Target, 50S ribosomal protein L29 from Bacteroidota: MDLQEYSIEELEQIISEQQKKILVSYQFLKEEGLSETEKKRIEDDILRLKNQMFQYQVILRKKYSEEFKKSQVGKGDL

Starting nanobody: QVQLQESGGGLVQAGGSLRLSCAASGTIVSDNAAGWYRQAPGKERELVASILPSGTTYYADSVKGRFTISRDNAKNTVYLQMNSLKPEDTAVYYCAVNDDDESSSFLFFDYWGQGTQVTVSS

Computed backbone of the complex, before any changes:
Amino acid sequence: MDLQEYSIEELEQIISEQQKKILVSYQFLKEEGLSETEKKRIEDDILRLKNQMFQYQVILRKKYSEEFKKSQVGKGDL
Amino acid sequence: QVQLQESGGGLVQAGGSLRLSCAASGTIVSDNAAGWYRQAPGKERELVASILPSGTTYYADSVKGRFTISRDNAKNTVYLQMNSLKPEDTAVYYCAVNDDDESSSFLFFDYWGQGTQVTVSS
């Protein structure tokens, strides 16, 4: 699905899920006994999740702006 | 093809115990992260517990001290021992495992079972 096709509500849910995954990943990094390979993979996952979340946040902000403009049609938006 | 079969769910009184099992085929459980998620009605699926190839475990705060994840490598099976169950633990419990594809998320899973219902009555 094209990222532009997500609704505001869907984007909000996706971002919330990404935030939870990042939090869990940091909690794993605090655990003793991780192998170096596991630590590296968790760190790479965090980076990937943050980059994905940023992309969704940009689209969400654009959709909020579009919704605000629609609510202003025929009023003071001149 | 990865296949996962959960079992061990059911109805239990608060304070009781259940042991969930997840038999896996098409992947090696000990070589990958494995875990349990749960989803209560009207709620999002949440990670409950995970075990990594090193044996390192993770537990959600809501289950720490009550639940234990483990695996039996000879049977290629993951377990969730659930003690001191509360009505809030009522959910469908899903086993999840990754394969060894480094393009996949390491902690957040590609393969899921069909789920087993756990109902905890007060």

The site was mostly helical, with target Val24, Phe28, Ile42 and Leu49 offering nonpolar surface among the charged Lys20, Lys21, Glu38, Arg41, Asp45 and Arg48. Loop residues between Glu31 and Ser35 completed it. All structures and effects on binding were computed, not measured. Numbering runs sequentially along each chain, not by an antibody scheme. Each round mutated the nanobody and was compared with the baseline, the best design up to that point.

Round 1 put isoleucine in place of CDR3 Ser105, which hydrogen-bonded to target Asp45. This was predicted to diminish binding. No reliable pose emerged, and losing the hydroxyl may have been costly in this background.

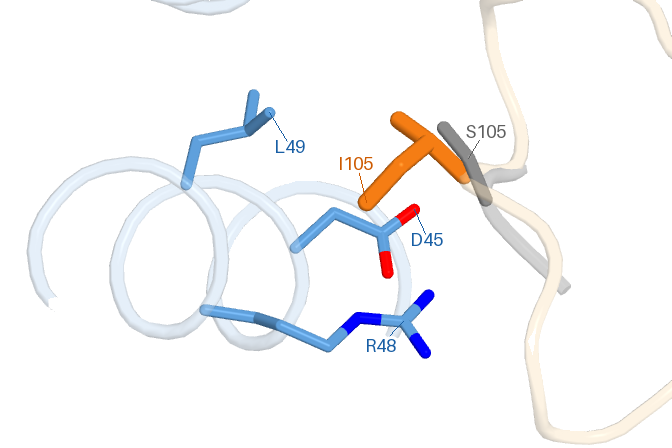
Isoleucine (orange) in place of Ser105 (gray), with target Asp45, Arg48 and Leu49 (blue). These views use one predicted model apiece and draw its polar contacts as dashes; only those that persist from model to model count as bonds in the text.

Round 2 combined asparagine in place of both Pro53 and Ser103 with methionine in place of Phe106. Pro53 grazed target Glu38, Ser103 had no steady partner, and Phe106 lay against Glu38, Arg41 and Ile42. Binding was predicted to diminish, and the complex was poorly defined. Loss of the aromatic ring was a plausible but unisolated cause.

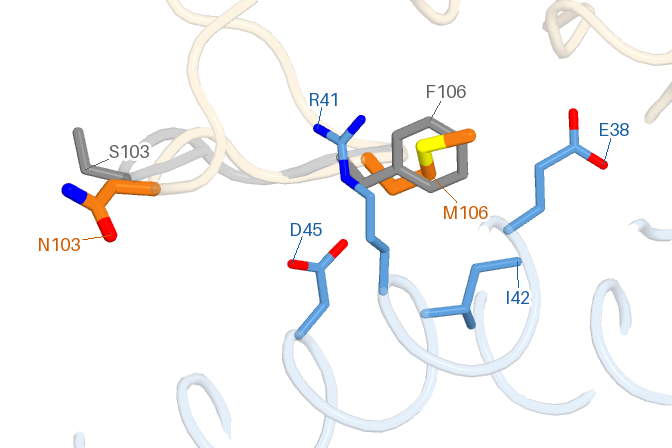
Methionine at 106 and asparagine at 103, with target Glu38, Arg41, Ile42 and Asp45.

Round 3 placed aspartate in place of CDR3 Phe108, which rested on target Lys21 and Val24. The mutation was predicted to boost binding and entered the baseline. Asp108 formed a salt bridge with Lys21, suggesting that a complementary charge suited this spot better than a ring. Neighboring Leu107 shifted from target Ser25 and Phe28 toward Lys21.

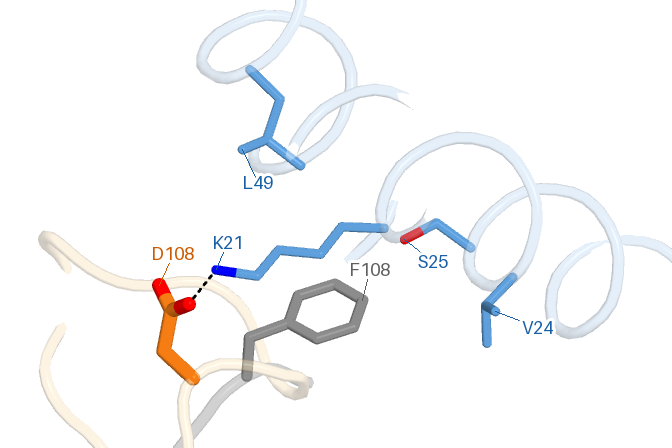
Aspartate in place of Phe108, with target Lys21, Val24, Ser25 and Leu49.

Round 4 tested glutamate in place of Leu107, then in contact with target Lys21 and Val24. Predicted binding diminished sharply, with no dependable pose. Despite the nearby lysine, this position probably needed a nonpolar group to cover the valine.

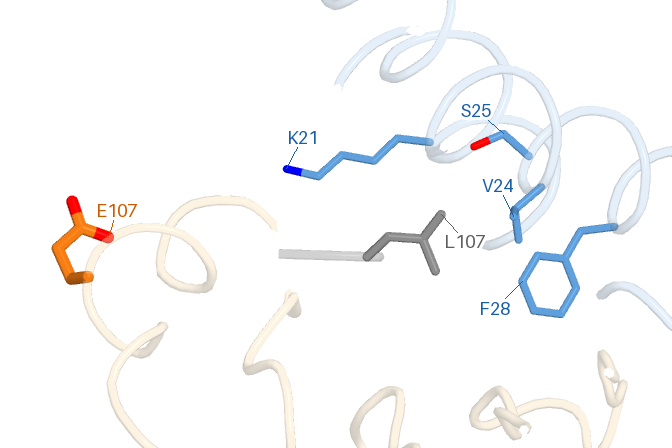
Glutamate at 107, overlaid on the baseline pose, with target Lys21, Val24, Ser25 and Phe28.

Round 5 paired glutamine in place of the same Leu107 with phenylalanine in place of Thr57, which only brushed target Phe28 and Glu31. The pair was predicted to diminish binding greatly. Placement was again uncertain, consistent with poor tolerance of polarity at 107, although the ring at 57 may have contributed.

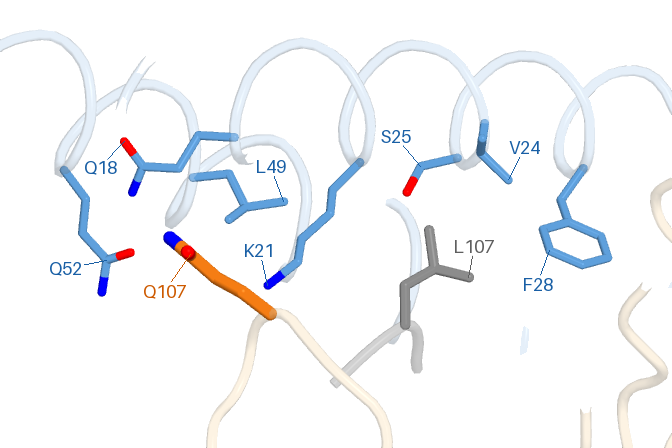
Glutamine at 107, overlaid on the baseline pose, with target residues including Lys21, Val24 and Phe28.

Round 6 introduced arginine in place of Thr56, methionine in place of Ser104 and phenylalanine in place of Leu107. Thr56 touched target Phe28, Glu31 and Leu34, the Ser104 backbone bonded to Arg41, and Leu107 covered Lys21 and Val24. A large loss of binding was predicted, without a credible pose. All three side chains grew, so crowding was possible.

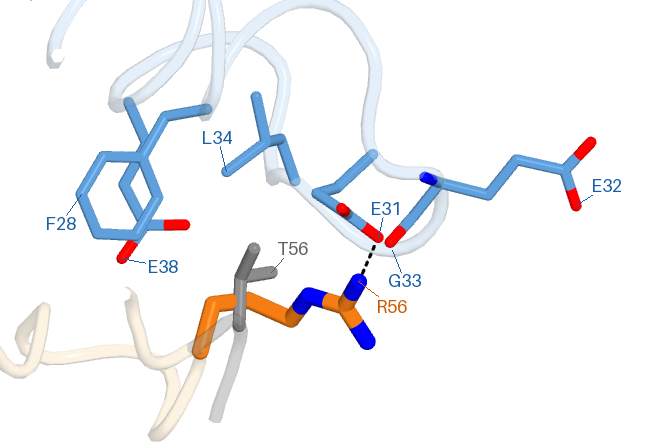
Arginine in place of Thr56, with target Phe28, Glu31, Leu34 and Glu38.

Round 7 used valine in place of CDR1 Ala33, which had no stable target contact, and alanine in place of the peripheral Thr57. Together they were predicted to boost binding, and both were carried forward. Neither gained a contact, but binder Ser50 and Phe106 now met target Phe28, and Phe106 reached Ser25 while leaving Glu38. The benefit was probably indirect, through loop positioning.

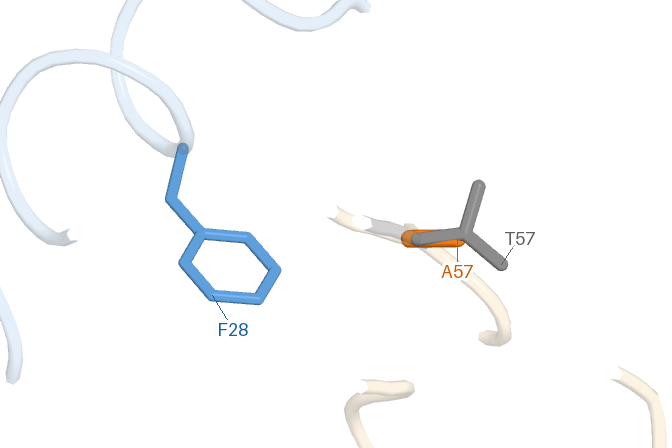
Alanine in place of Thr57, with target Phe28.

Round 8 brought lysine in place of Leu52, tyrosine in place of Ser104 and threonine in place of Phe106. Leu52 touched target Phe28 and Glu38, the Ser104 backbone bonded to Arg48, and Phe106 spanned Ser25, Phe28, Arg41, Ile42 and Asp45. The combination was predicted to diminish binding severely. No pose was well supported, perhaps because two nonpolar partners of Phe28 had become polar.

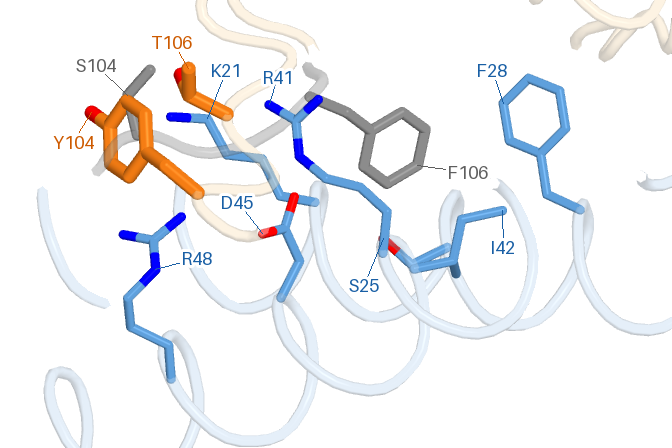
Threonine at 106 and tyrosine at 104, overlaid on the baseline pose, with target Phe28, Arg41, Ile42 and Arg48.

Round 9 set isoleucine in place of Thr56, leucine in place of the marginally engaged Ala57 and lysine in place of Phe106. Thr56 hydrogen-bonded to the target Gly33 backbone, and Phe106 retained its broad contacts. Here predicted binding diminished steeply, and the nanobody found no clear position. A positive charge between target Phe28, Ile42 and Arg41 was one likely liability.

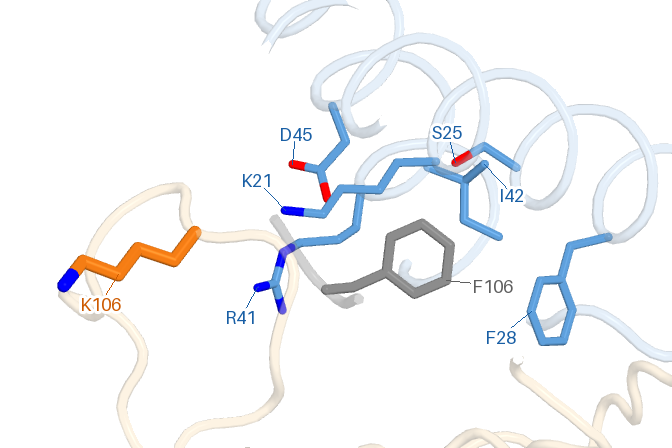
Lysine at 106, overlaid on the baseline pose, with target Phe28, Arg41, Ile42 and Asp45.

Round 10 had threonine in place of Ser50, methionine in place of Pro53 and tryptophan in place of Ser105. The original residues respectively touched target Phe28, skimmed Glu38 and bonded to Asp45. Predicted binding was essentially unchanged, and the baseline stood. Trp105 reached target Lys21, Val24, Ser25, Asp45 and Leu49, but framework Glu44 lost its salt bridge to target Lys20, and Leu47 left Val24. Gains and losses may have canceled.

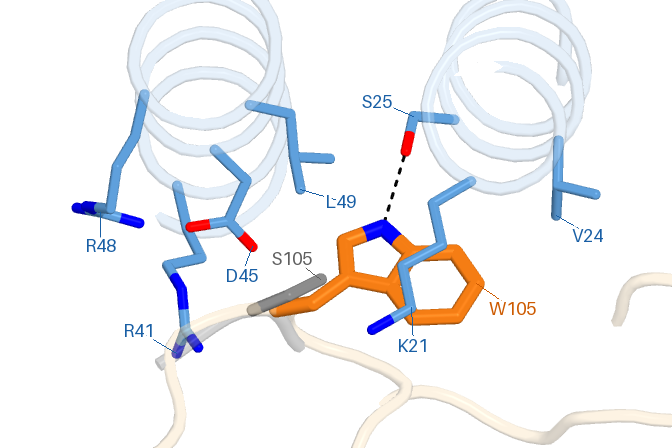
Tryptophan in place of Ser105, with target Lys21, Val24, Ser25, Asp45 and Leu49.

Round 11 joined alanine in place of Thr56, which lay along target Phe28, Glu31, Gly33 and Leu34, with asparagine in place of Asp100, which formed a salt bridge with Arg41. No appreciable change in binding was predicted, and neither was kept. Ala56 retained only Leu34, while Asn100 hydrogen-bonded to Arg41, perhaps compensating for the lost charge.

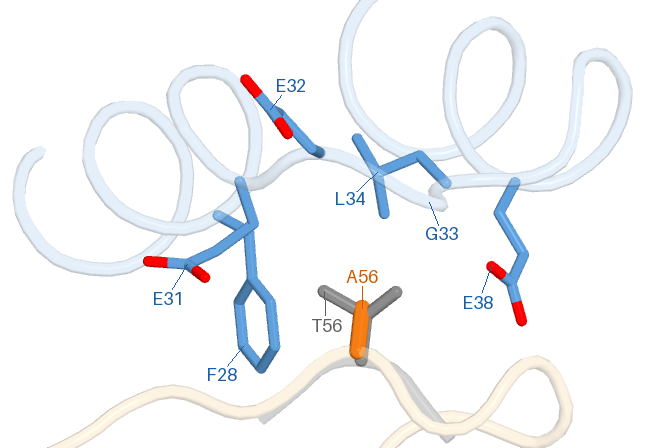
Alanine in place of Thr56, with target Phe28, Glu31, Gly33 and Leu34.

Round 12 examined alanine in place of Thr56 alone, at the same target loop. Predicted binding stayed level, leaving the baseline intact. Ala56 again touched only target Leu34, implying that the threonine's additional contacts contributed little.

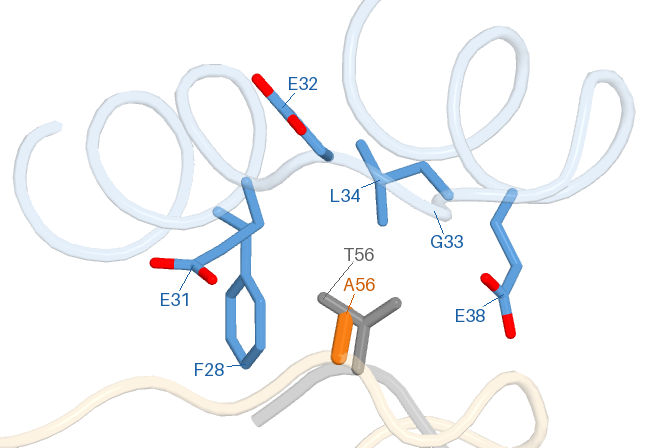
Alanine at 56, with target Phe28 and loop residues Glu31 to Leu34.

Round 13 combined methionine in place of the noncontacting CDR1 Ala34, asparagine in place of Asp100 and isoleucine in place of Ser105. The latter two had paired with target Arg41 and Asp45. This set was predicted to boost binding and became the baseline. Ile105 nestled against target Asp45, Arg48 and Leu49, whereas Met34 and Asn100 made no steady contact. Added nonpolar burial may have helped, but the same isoleucine had fared worse in round 1, so its value apparently depended on context.

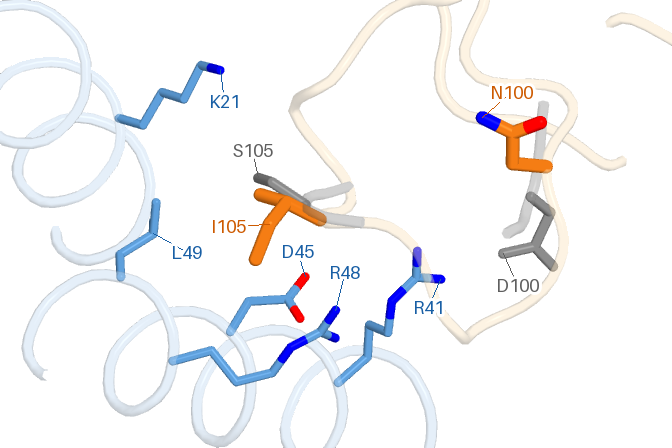
Isoleucine at 105 and asparagine at 100, with target Arg41, Asp45, Arg48 and Leu49.

Round 14 placed phenylalanine in place of Leu52, tyrosine in place of the peripheral Ala57 and isoleucine in place of Phe106. Leu52 and Phe106 both touched target Phe28, with the latter also spanning Ser25 to Asp45. The prediction was for greatly diminished binding. Phe52 added target Leu34 and Ile42, but Ile106 kept only Arg41 and a backbone bond to Asp45. Extra packing from CDR2 apparently could not replace the ring at 106.

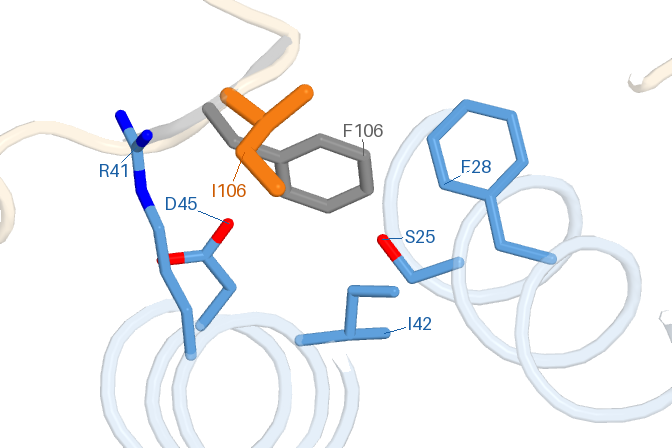
Isoleucine in place of Phe106, with target Ser25, Phe28, Arg41, Ile42 and Asp45.

Round 15 tested methionine in place of Pro53, threonine in place of Ser54 and glycine in place of Ala57. Ser54 hydrogen-bonded to target Glu38, while the others made only glancing contacts. These mutations were predicted to diminish binding substantially. Thr54 preserved the bonds, and binder Thr56 lost contact with target Phe28 and a bond to Leu34. Such modest changes did not explain the drop.

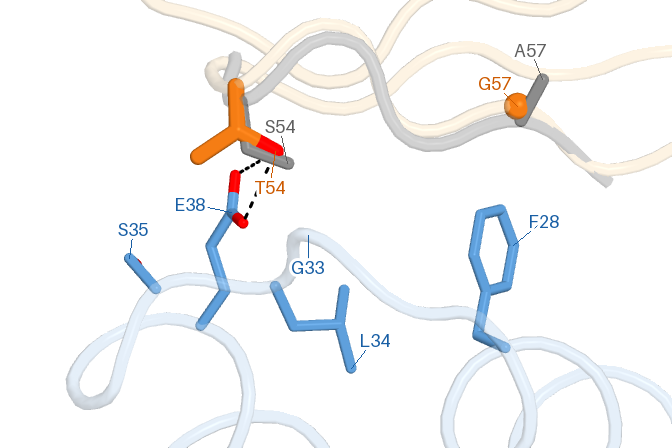
Threonine at 54 and glycine at 57, with target Phe28, Leu34 and Glu38.

Round 16 introduced isoleucine in place of Leu52, leucine in place of Ala57 and isoleucine in place of Ser104. Leu52 touched target Phe28 and Glu38, Ala57 skirted Phe28 and Glu31, and the Ser104 backbone bonded to Arg41. Binding was predicted to diminish markedly. Most contacts persisted, although binder Thr56 lost its bonds to the target Gly33 and Leu34 backbone. Given the tolerance of alanine at 56, the cause remained unclear.

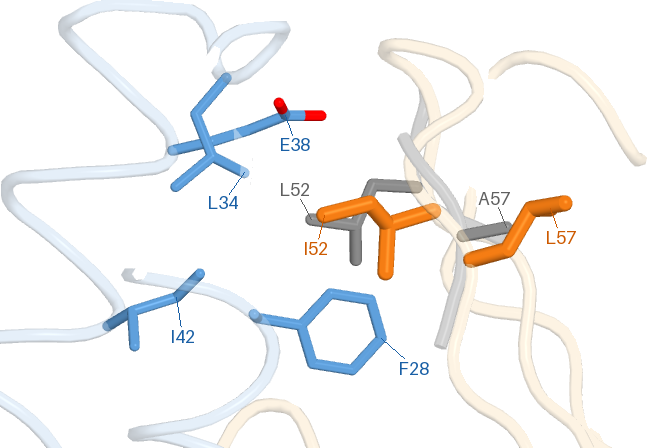
Isoleucine at 52 and leucine at 57, with target Phe28, Leu34, Glu38 and Ile42.

The best design came from round 13 and carried Val33, Met34, Ala57, Asn100, Ile105 and Asp108. It was predicted to bind far better than the start, with moderate confidence in its interface.

Final nanobody: QVQLQESGGGLVQAGGSLRLSCAASGTIVSDNVMGWYRQAPGKERELVASILPSGTAYYADSVKGRFTISRDNAKNTVYLQMNSLKPEDTAVYYCAVNDNDESSIFLDFDYWGQGTQVTVSS

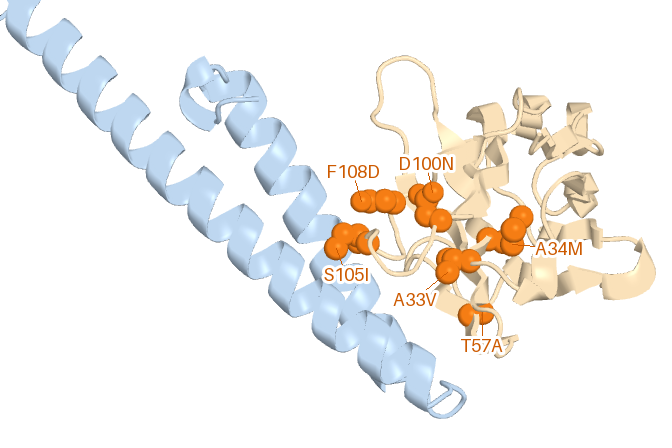
The final complex, with the target pale blue, the nanobody pale orange and mutated side chains as orange spheres.

Overall, the predictions favored a nonpolar center with polar partners around it. Binder Phe106, Leu52 and Tyr58 surrounded target Phe28, while Leu107 and Leu47 covered Val24. Acidic residues at binder positions 108 and 44 matched target Lys21 and Lys20, and Ser54 supplied a hydroxyl to Glu38. Isoleucine at 105 suited the patch near target Leu49 only in the later background, and position 56 tolerated alanine. The clearest mutation to avoid was an acid at 107. Replacing Phe106 or Leu52, or putting bulky side chains at 57 or 104, also always accompanied diminished predicted binding, though only in combination with other mutations.